The target is sulfiredoxin: MTESVDNFSIHGNSSKEVYDVPLSAINRPLPSALERSKVDEMKQKLNDPSHDLDLTPIDVHHVRYKDEDYYFAFGGCHRWAAHKELERPTIRAKLIETPPSVINSYLGASSPFKK

The starting binder is a nanobody, numbered sequentially along its chain: QVQLVESGGGVVQPGRSLRLSCAASGFIFDLTLMGWYRQAPGKQRELVASIWGDGGITNYADSVKGRFTISRDNSKNTMYLQMNSLKPEDTAVYYCAKIVVVARHEKYEYWGQGTQVTVSS

Computed backbone of the complex, before any changes:
Amino acid sequence: MTESVDNFSIHGNSSKEVYDVPLSAINRPLPSALERSKVDEMKQKLNDPSHDLDLTPIDVHHVRYKDEDYYFAFGGCHRWAAHKELERPTIRAKLIETPPSVINSYLGASSPFKK
Amino acid sequence: QVQLVESGGGVVQPGRSLRLSCAASGFIFDLTLMGWYRQAPGKQRELVASIWGDGGITNYADSVKGRFTISRDNSKNTMYLQMNSLKPEDTAVYYCAKIVVVARHEKYEYWGQGTQVTVSS
């Protein structure tokens, strides 16, 4: 068995669940602790066409509530900050279908969704 | 149900100012990308300005940069467009829009009925 076959299979599976999601649609209600060096590293990767797909997609929670769609991100703060500082319109994201009750758990009294 | 109600349009002389308002209901306003569009007679509707749900980032069409300012008051579910140094070219029906983005890059816009802005002597 050669490593090349395993690498090819892993690459193919992850790309089918990834979406380009507008930054403007993603809500980040929790504060982030940013390290400047990590943000700068990711900006360099984004500006290099040979490496821009090396960034792991962020997790984005997709919530339907009263027939409307809402999007939240709680992690991926350095990737987010890099995209925002470069004024990119979209970010690669893996969508996680999430009930409002899970957002209520994360945000408590600050949640925009009622039980 | 999404409802968007524009107000503040009128007839003004070139160089004057107007402030448009949009009252919104039927969705969680502070989580939602909003925008102003306009449509002049015989032309396609165009985006004038947009504003993120938290108000942190705004975008403008080149033709209005430096003259128009978009804003929102999330406590009142209201969006505004301050239009300074108005020109005859700004004459159009102005529409408040809720911009919905879905996972597959689908984009839906809910529109109000519009408010007329006419810039003429």
């Amino acid at each position: 068995m050669t490593e090349s076959v395993d690498n090819f299979s892993i690459h193919g599976n992850s790309s089918k669940e990834v979406y380009d999601v507008p930054l403007s649609a993603i809500n980040r209600p929790l504060p982030s602790a940013l390290e400047r060096s990590k943000v700068d590293e990711m900006k360099q990767k984004l500006n290099d066409p040979s490496h821009d797909l090396d960034l792991t997609p962020i997790d984005v929670h997709h919530v339907r509530y009263k027939d409307e769609d809402y999007y939240f991100a709680f992690g991926g703060c350095h990737r987010w900050a890099a995209h925002k500082e470069l004024e990119r319109p979209t970010i690669r994201a893996k969508l996680i279908e999430t009930p409002p009750s899970v957002i209520n758990s994360y945000l408590g009294a600050s949640s925009p969704f009622k039980k | 149900q999404v409802q968007l109600v524009e107000s503040g349009g009128g007839v003004v002389q070139p160089g004057r100012s107007l402030r448009l308002s949009c009252a919104a209901s039927g969705f969680i306003f502070d989580l939602t990308l909003m925008g102003w569009y306009r449509q002049a007679p015989g032309k396609q509707r165009e985006l004038v300005a947009s504003i993120w749900g938290d108000g942190g980032i705004t975008n403008y069409a080149d033709s209005v940069k430096g003259r128009f300012t978009i804003s929102r008051d999330n406590s009142k579910n209201t969006m505004y467009l301050q239009m300074n140094s108005l020109k005859p070219e700004d004459t159009a029906v102005y529409y408040c829009a809720k911009i919905v983005v879905v996972a597959r890059h689908e984009k839906y816009e809910y529109w109000g009925q519009g408010t007329q802005v006419t810039v003429s002597s």

All structures and outcomes here are computed rather than measured, and real binding may differ.

Is changing the binder's Phe27 to Val likely to hurt the interaction? Yes, the prediction is far worse than for the start. Phe27, in CDR1, only grazes target Glu68 and Tyr70, yet with valine no reliable complex emerges. Such light contacts do not explain the loss; perhaps the ring supports the loop.

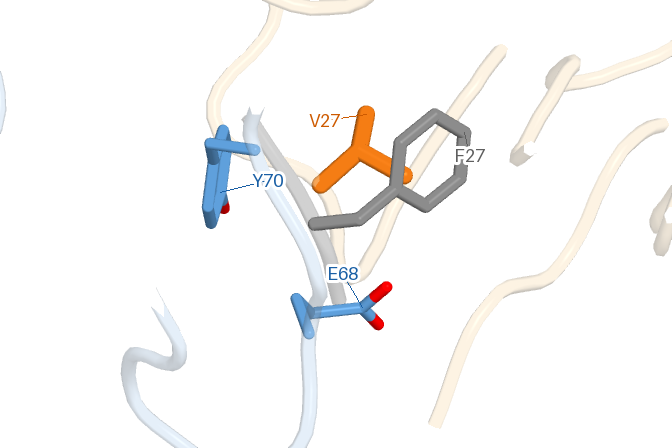
Phe27 to Val near target Glu68 and Tyr70, with the old side chain gray, the new one orange and target residues blue. These views use one predicted model apiece and draw its polar contacts as dashes; the text counts only contacts that most of the models share.

What happens to binding on changing Val101 to Phe in CDR3? Predicted binding increases. Valine rests against target Pro22 and Ala25. Phenylalanine keeps both, reaches target Val21 and makes a backbone hydrogen bond to Tyr71, while binder Phe27 settles against target Glu68. The ring probably covers more of this nonpolar patch. This candidate becomes the best design so far.

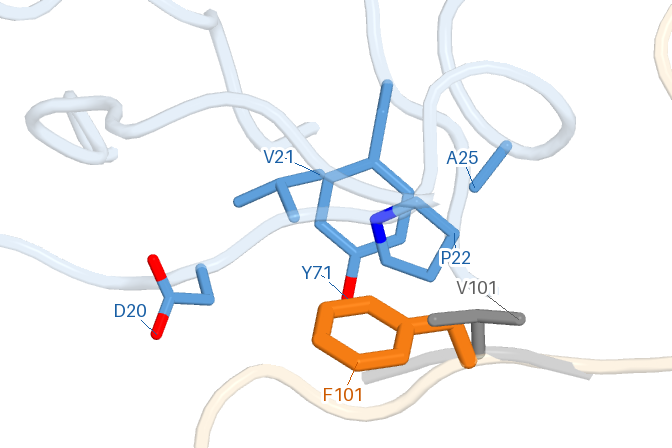
Val101 to Phe beside target Val21, Pro22, Ala25 and Tyr71.

Would you keep or drop a candidate with Ile28 to Phe and Leu31 to Lys in CDR1? Drop it; modelled binding suffers badly. Ile28 lies against target Tyr65, Tyr70, Pro112 and Phe113, and Leu31 against target Asn27, Tyr70, Phe72 and Pro112. The candidate cannot be placed with confidence. Extra bulk, a charge in this largely nonpolar patch, or both could be responsible.

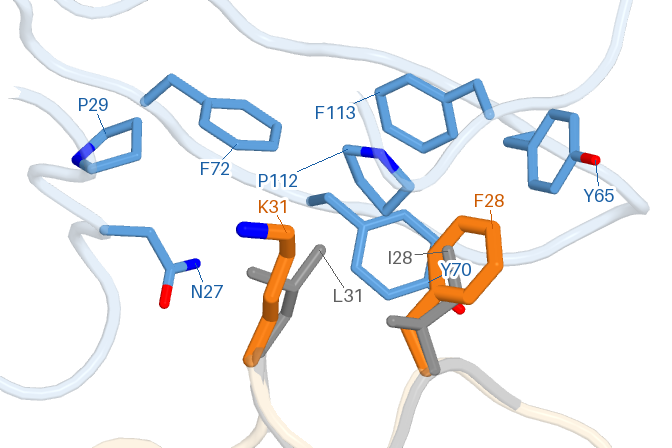
Ile28 to Phe and Leu31 to Lys, laid onto the earlier pose, near target Tyr65, Tyr70, Phe72 and Pro112.

Is Lys98 to His in CDR3 favourable or unfavourable? Strongly unfavourable, by prediction. Lys98 forms a salt bridge with target Glu68, and with histidine the binder's position becomes uncertain. Being shorter and mostly uncharged, histidine probably cannot sustain that pairing.

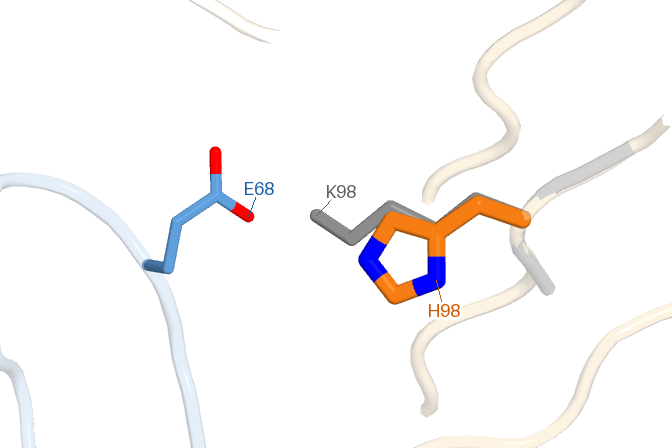
Lys98 to His, laid onto the earlier pose, beside target Glu68.

Does Ile28 to Trp in CDR1 leave binding intact? No, it is expected to impair binding severely. Ile28 sits among the target's aromatic rings and makes a backbone hydrogen bond to Tyr70. Tryptophan yields no convincing complex, suggesting that its double ring does not fit there.

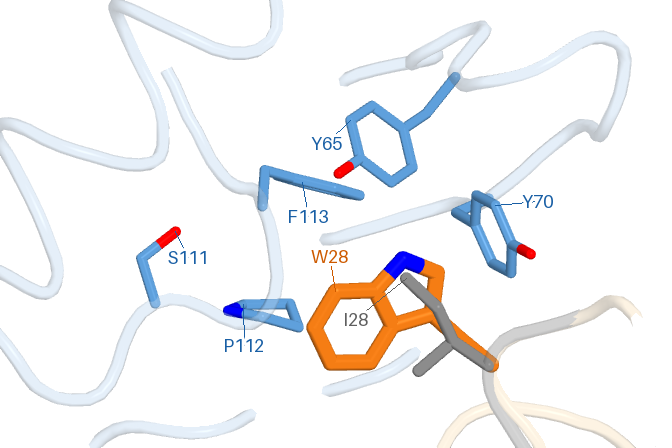
Ile28 to Trp, laid onto the earlier pose, among target Tyr65, Tyr70, Pro112 and Phe113.

Is binding better after Leu31 to Thr in CDR1, or not? No, it is predicted to be far worse. Besides its nonpolar contacts, Leu31 makes a backbone hydrogen bond to target Asn27. Threonine gives no dependable arrangement, plausibly because it is too short and polar to cover target Tyr70, Phe72 and Pro112.

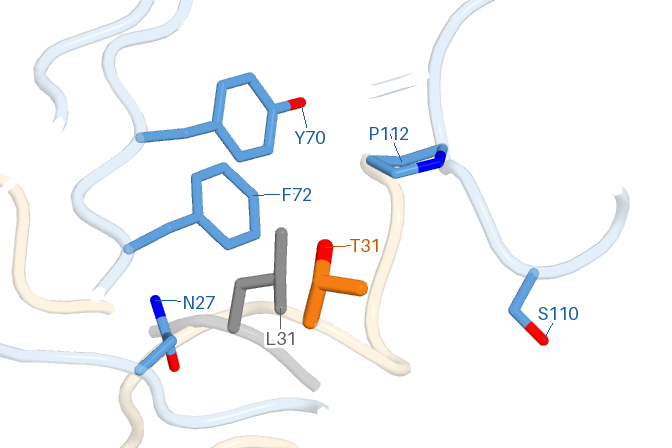
Leu31 to Thr near target Asn27, Tyr70, Phe72 and Pro112.

Is pairing Leu31 to Thr with Phe101 to Trp in the binder likely to hurt the interaction? Yes, heavily, according to the model. Leu31 meets the target around Phe72, and Phe101 around Pro22, but neither replacement can be located reliably. Thr31 alone was already damaging, so this says little about Trp101.

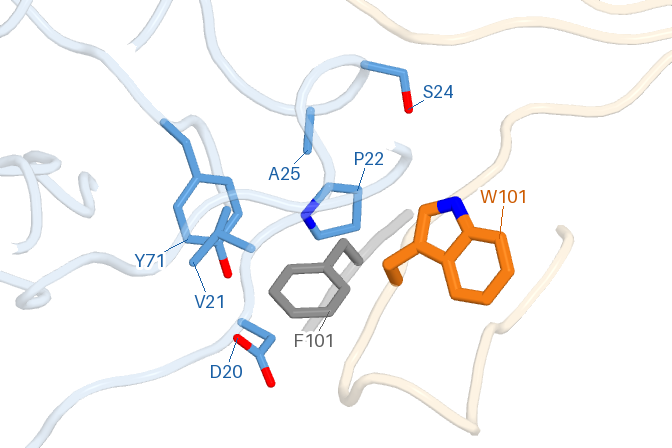
Phe101 to Trp, laid onto the earlier pose, near target Val21, Pro22, Ala25 and Tyr71.

What happens to binding with Lys98 to Leu in CDR3? Computed binding decreases sharply. Leucine has no charge to pair with target Glu68, and no trustworthy complex results. Together with the histidine candidate, this suggests that the salt bridge matters.

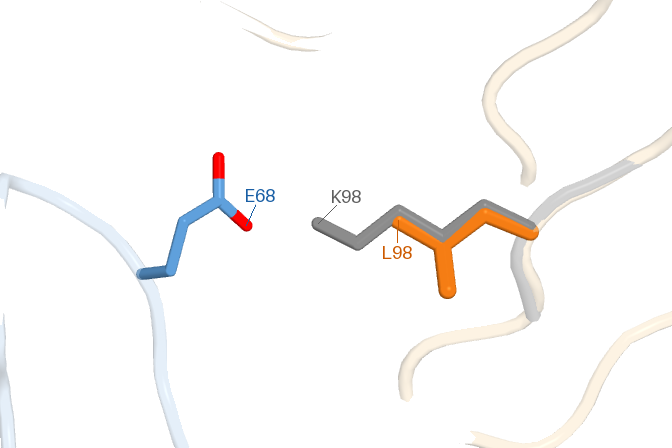
Lys98 to Leu, laid onto the earlier pose, beside target Glu68.

Would you keep or drop Ala103 to Leu in CDR3? Either way; predicted binding hardly shifts. Alanine touches target Tyr19 and Leu95, whereas leucine only brushes Tyr71, and binder Phe27 loses its packing against target Glu68. These contacts seem dispensable. The best design so far retains Ala103.

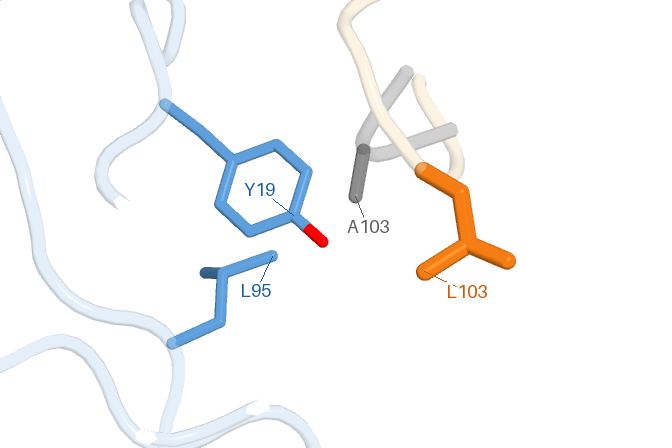
Ala103 to Leu near target Tyr19 and Leu95.

Is Leu31 to Phe in CDR1 favourable or unfavourable? Very unfavourable in the model. Leucine fits against target Asn27, Tyr70, Phe72 and Pro112, while phenylalanine leaves the binding mode unresolved. Since threonine also fared badly, the site appears to need leucine's shape as well as its nonpolar character.

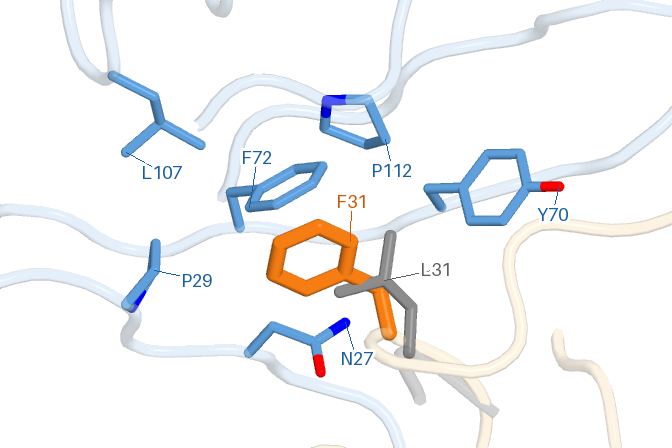
Leu31 to Phe among target Asn27, Tyr70, Phe72 and Pro112.

Do Trp52 to Asn in CDR2 and Val102 to Thr in CDR3 leave binding intact? Yes, predicted binding is essentially untouched. Trp52 covers target Leu23, Ser24 and Trp80; asparagine keeps only Ser24, but binder Ile57 now meets Leu23 and Ser24. Thr102 makes a backbone hydrogen bond to target Tyr71, which valine merely skimmed, and binder His105 bonds to the backbone of target Asp20. Gains and losses may cancel, and this candidate is set aside.

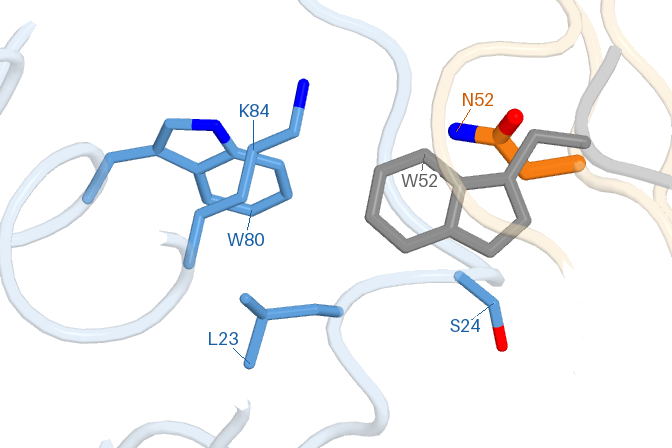
Trp52 to Asn near target Leu23, Ser24, Trp80 and Lys84.

Is binding better after Trp52 to Asn and His105 to Gly in the binder, or not? Better, yes, by prediction. Asn52 again keeps only target Ser24, while binder Ile57 takes up target Leu23, Ser24 and Trp80. His105 had no lasting contact, Gly105 just grazes target Tyr19, and binder Phe27 eases off target Glu68. Glycine may let CDR3 relax, but neither substitution is tested alone. Both enter the best design so far.

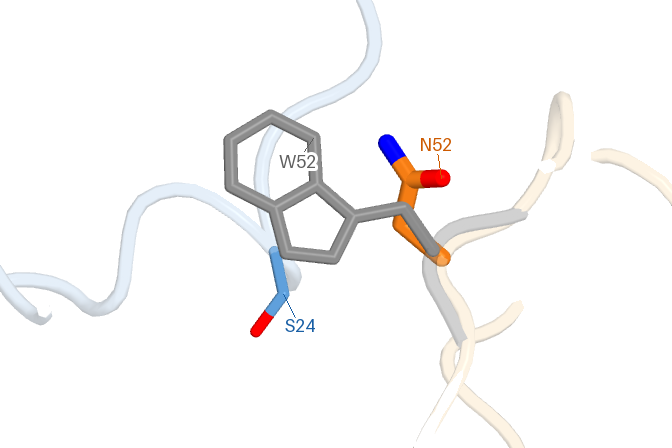
Trp52 to Asn beside target Ser24, with the old binder laid onto the new pose.

Is Glu109 to Ala in CDR3 likely to hurt the interaction? No, the modelled interaction stays about as strong. The binder shifts on the target, but neither side chain makes a persistent contact, which may explain the indifference. Glu109 stays.

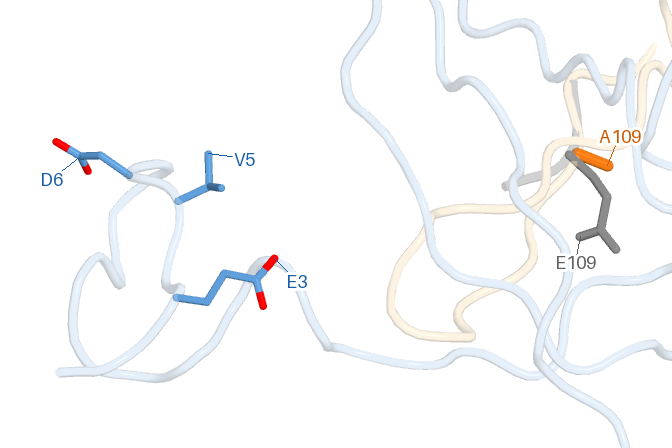
Glu109 to Ala with target Glu3, Val5 and Asp6.

What happens to binding with Phe101 to Met and Ala103 to Glu in CDR3? It is expected to stay put. Methionine reproduces the ring's current contacts with target Pro22, Ala25 and Tyr71, including the backbone hydrogen bond, so an aromatic ring seems unnecessary. Ala103 by now only skims target Tyr71 and Leu95, and glutamate finds no regular partner. Neither substitution is carried forward.

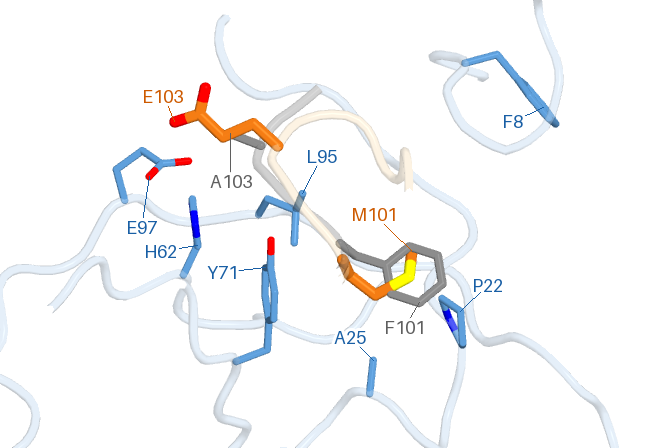
Phe101 to Met and Ala103 to Glu near target Pro22, Ala25, Tyr71 and Leu95.

Would you keep or drop Thr32 to Arg in CDR1 with Phe101 to Pro in CDR3? Keep the pair; predicted binding improves. Thr32 scarcely reached target Tyr70. Arginine lies against it, forms a salt bridge with target Glu68 and hydrogen bonds to the backbone of Asp69, a good match for this acidic stretch. Proline keeps target Pro22, Ala25 and the backbone bond to Tyr71, and adds Phe8 and Ile10.

As the binder shifts, its Leu33 and Leu47 also meet target Phe8, and its Phe27 returns to target Glu68. Either substitution could drive the gain, and both join the best design so far.

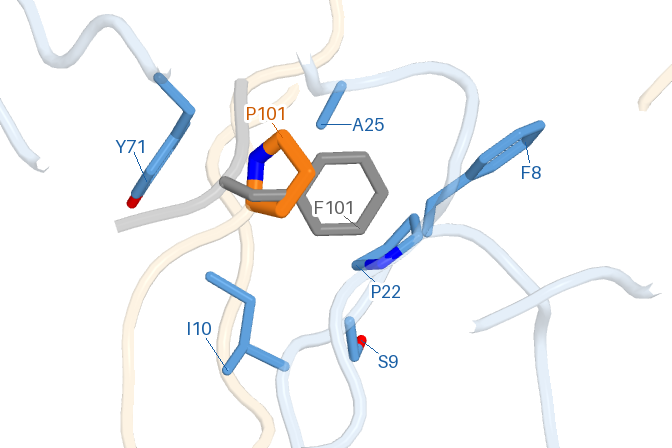
Phe101 to Pro among target Phe8, Ile10, Pro22, Ala25 and Tyr71.

Is Ile28 to Phe with Arg104 to Ile in the binder favourable or unfavourable? The prediction is strongly unfavourable. Phe28 touches the same four target residues as isoleucine but loses the backbone hydrogen bond to Tyr70. Position 104 only brushes target Ile10 either way. Binder Phe27 and Pro101 lose their packing against target Glu68 and Ile10 respectively, although binder Gly56 gains a backbone bond to target Lys84. The ring may displace CDR1, but its effect is not isolated.

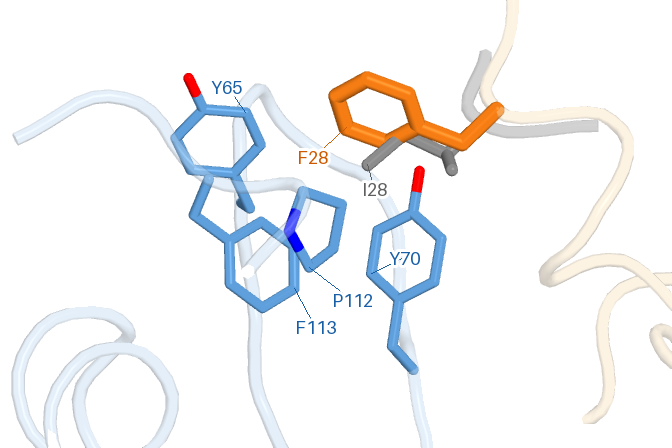
Ile28 to Phe among target Tyr65, Tyr70, Pro112 and Phe113.

Do Ile28 to Leu and Ile99 to Gly in the binder leave binding intact? No, they greatly impair computed binding. Leu28 loses target Pro112 and the backbone bond to Tyr70, while glycine gives up Ile99's contact with target Phe8. The binder moves, its Leu33 and Leu47 also leaving Phe8 and its Phe27 leaving target Glu68. Both nonpolar patches seem to suffer, so neither substitution can be blamed alone.

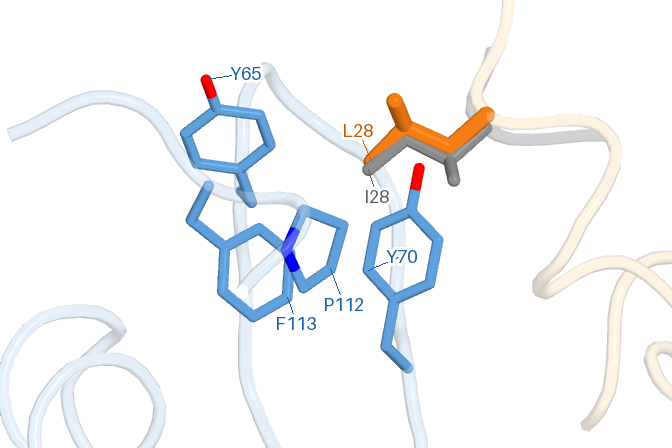
Ile28 to Leu among target Tyr65, Tyr70, Pro112 and Phe113.

The best design overall, predicted to bind far better than the start, carries Thr32 to Arg, Trp52 to Asn, Val101 to Pro and His105 to Gly: QVQLVESGGGVVQPGRSLRLSCAASGFIFDLRLMGWYRQAPGKQRELVASINGDGGITNYADSVKGRFTISRDNSKNTMYLQMNSLKPEDTAVYYCAKIVPVARGEKYEYWGQGTQVTVSS

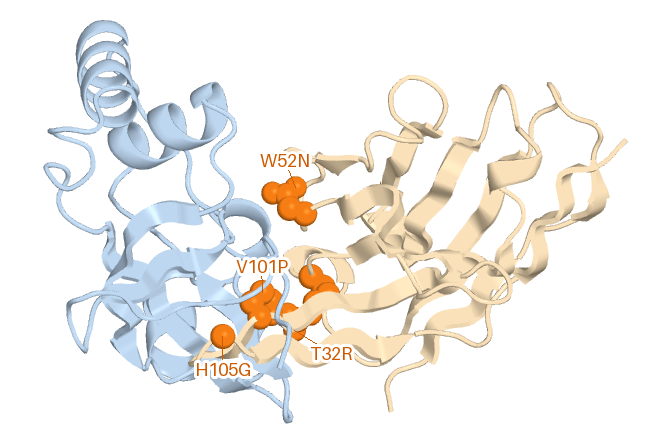
The final complex, with the target pale blue, the binder pale orange and side chains that differ from the start as orange spheres.

Against this target, the predictions favour closely fitted aliphatic side chains in CDR1: Ile28 and Leu31 on the patch formed by target Tyr65, Tyr70, Phe72, Pro112 and Phe113, with their backbone hydrogen bonds intact and binder Phe27 alongside. They favour long, positive side chains, Lys98 and probably Arg32, facing target Glu68.

They also favour a nonpolar residue at binder position 101 that covers target Pro22 and Ala25 while its backbone bonds to Tyr71; phenylalanine, methionine and proline all do so. In the best design, binder Leu33, Leu47, Ile99 and Pro101 surround target Phe8, and binder Ile57 covers target Leu23 and Trp80 beside a small Asn52. Binder positions 103 and 109 appear tolerant. The predictions argue against large rings at 28 or 31, a polar residue at 31, shrinking Phe27, removing the charge at 98 and, less certainly, loosening the cluster around target Phe8.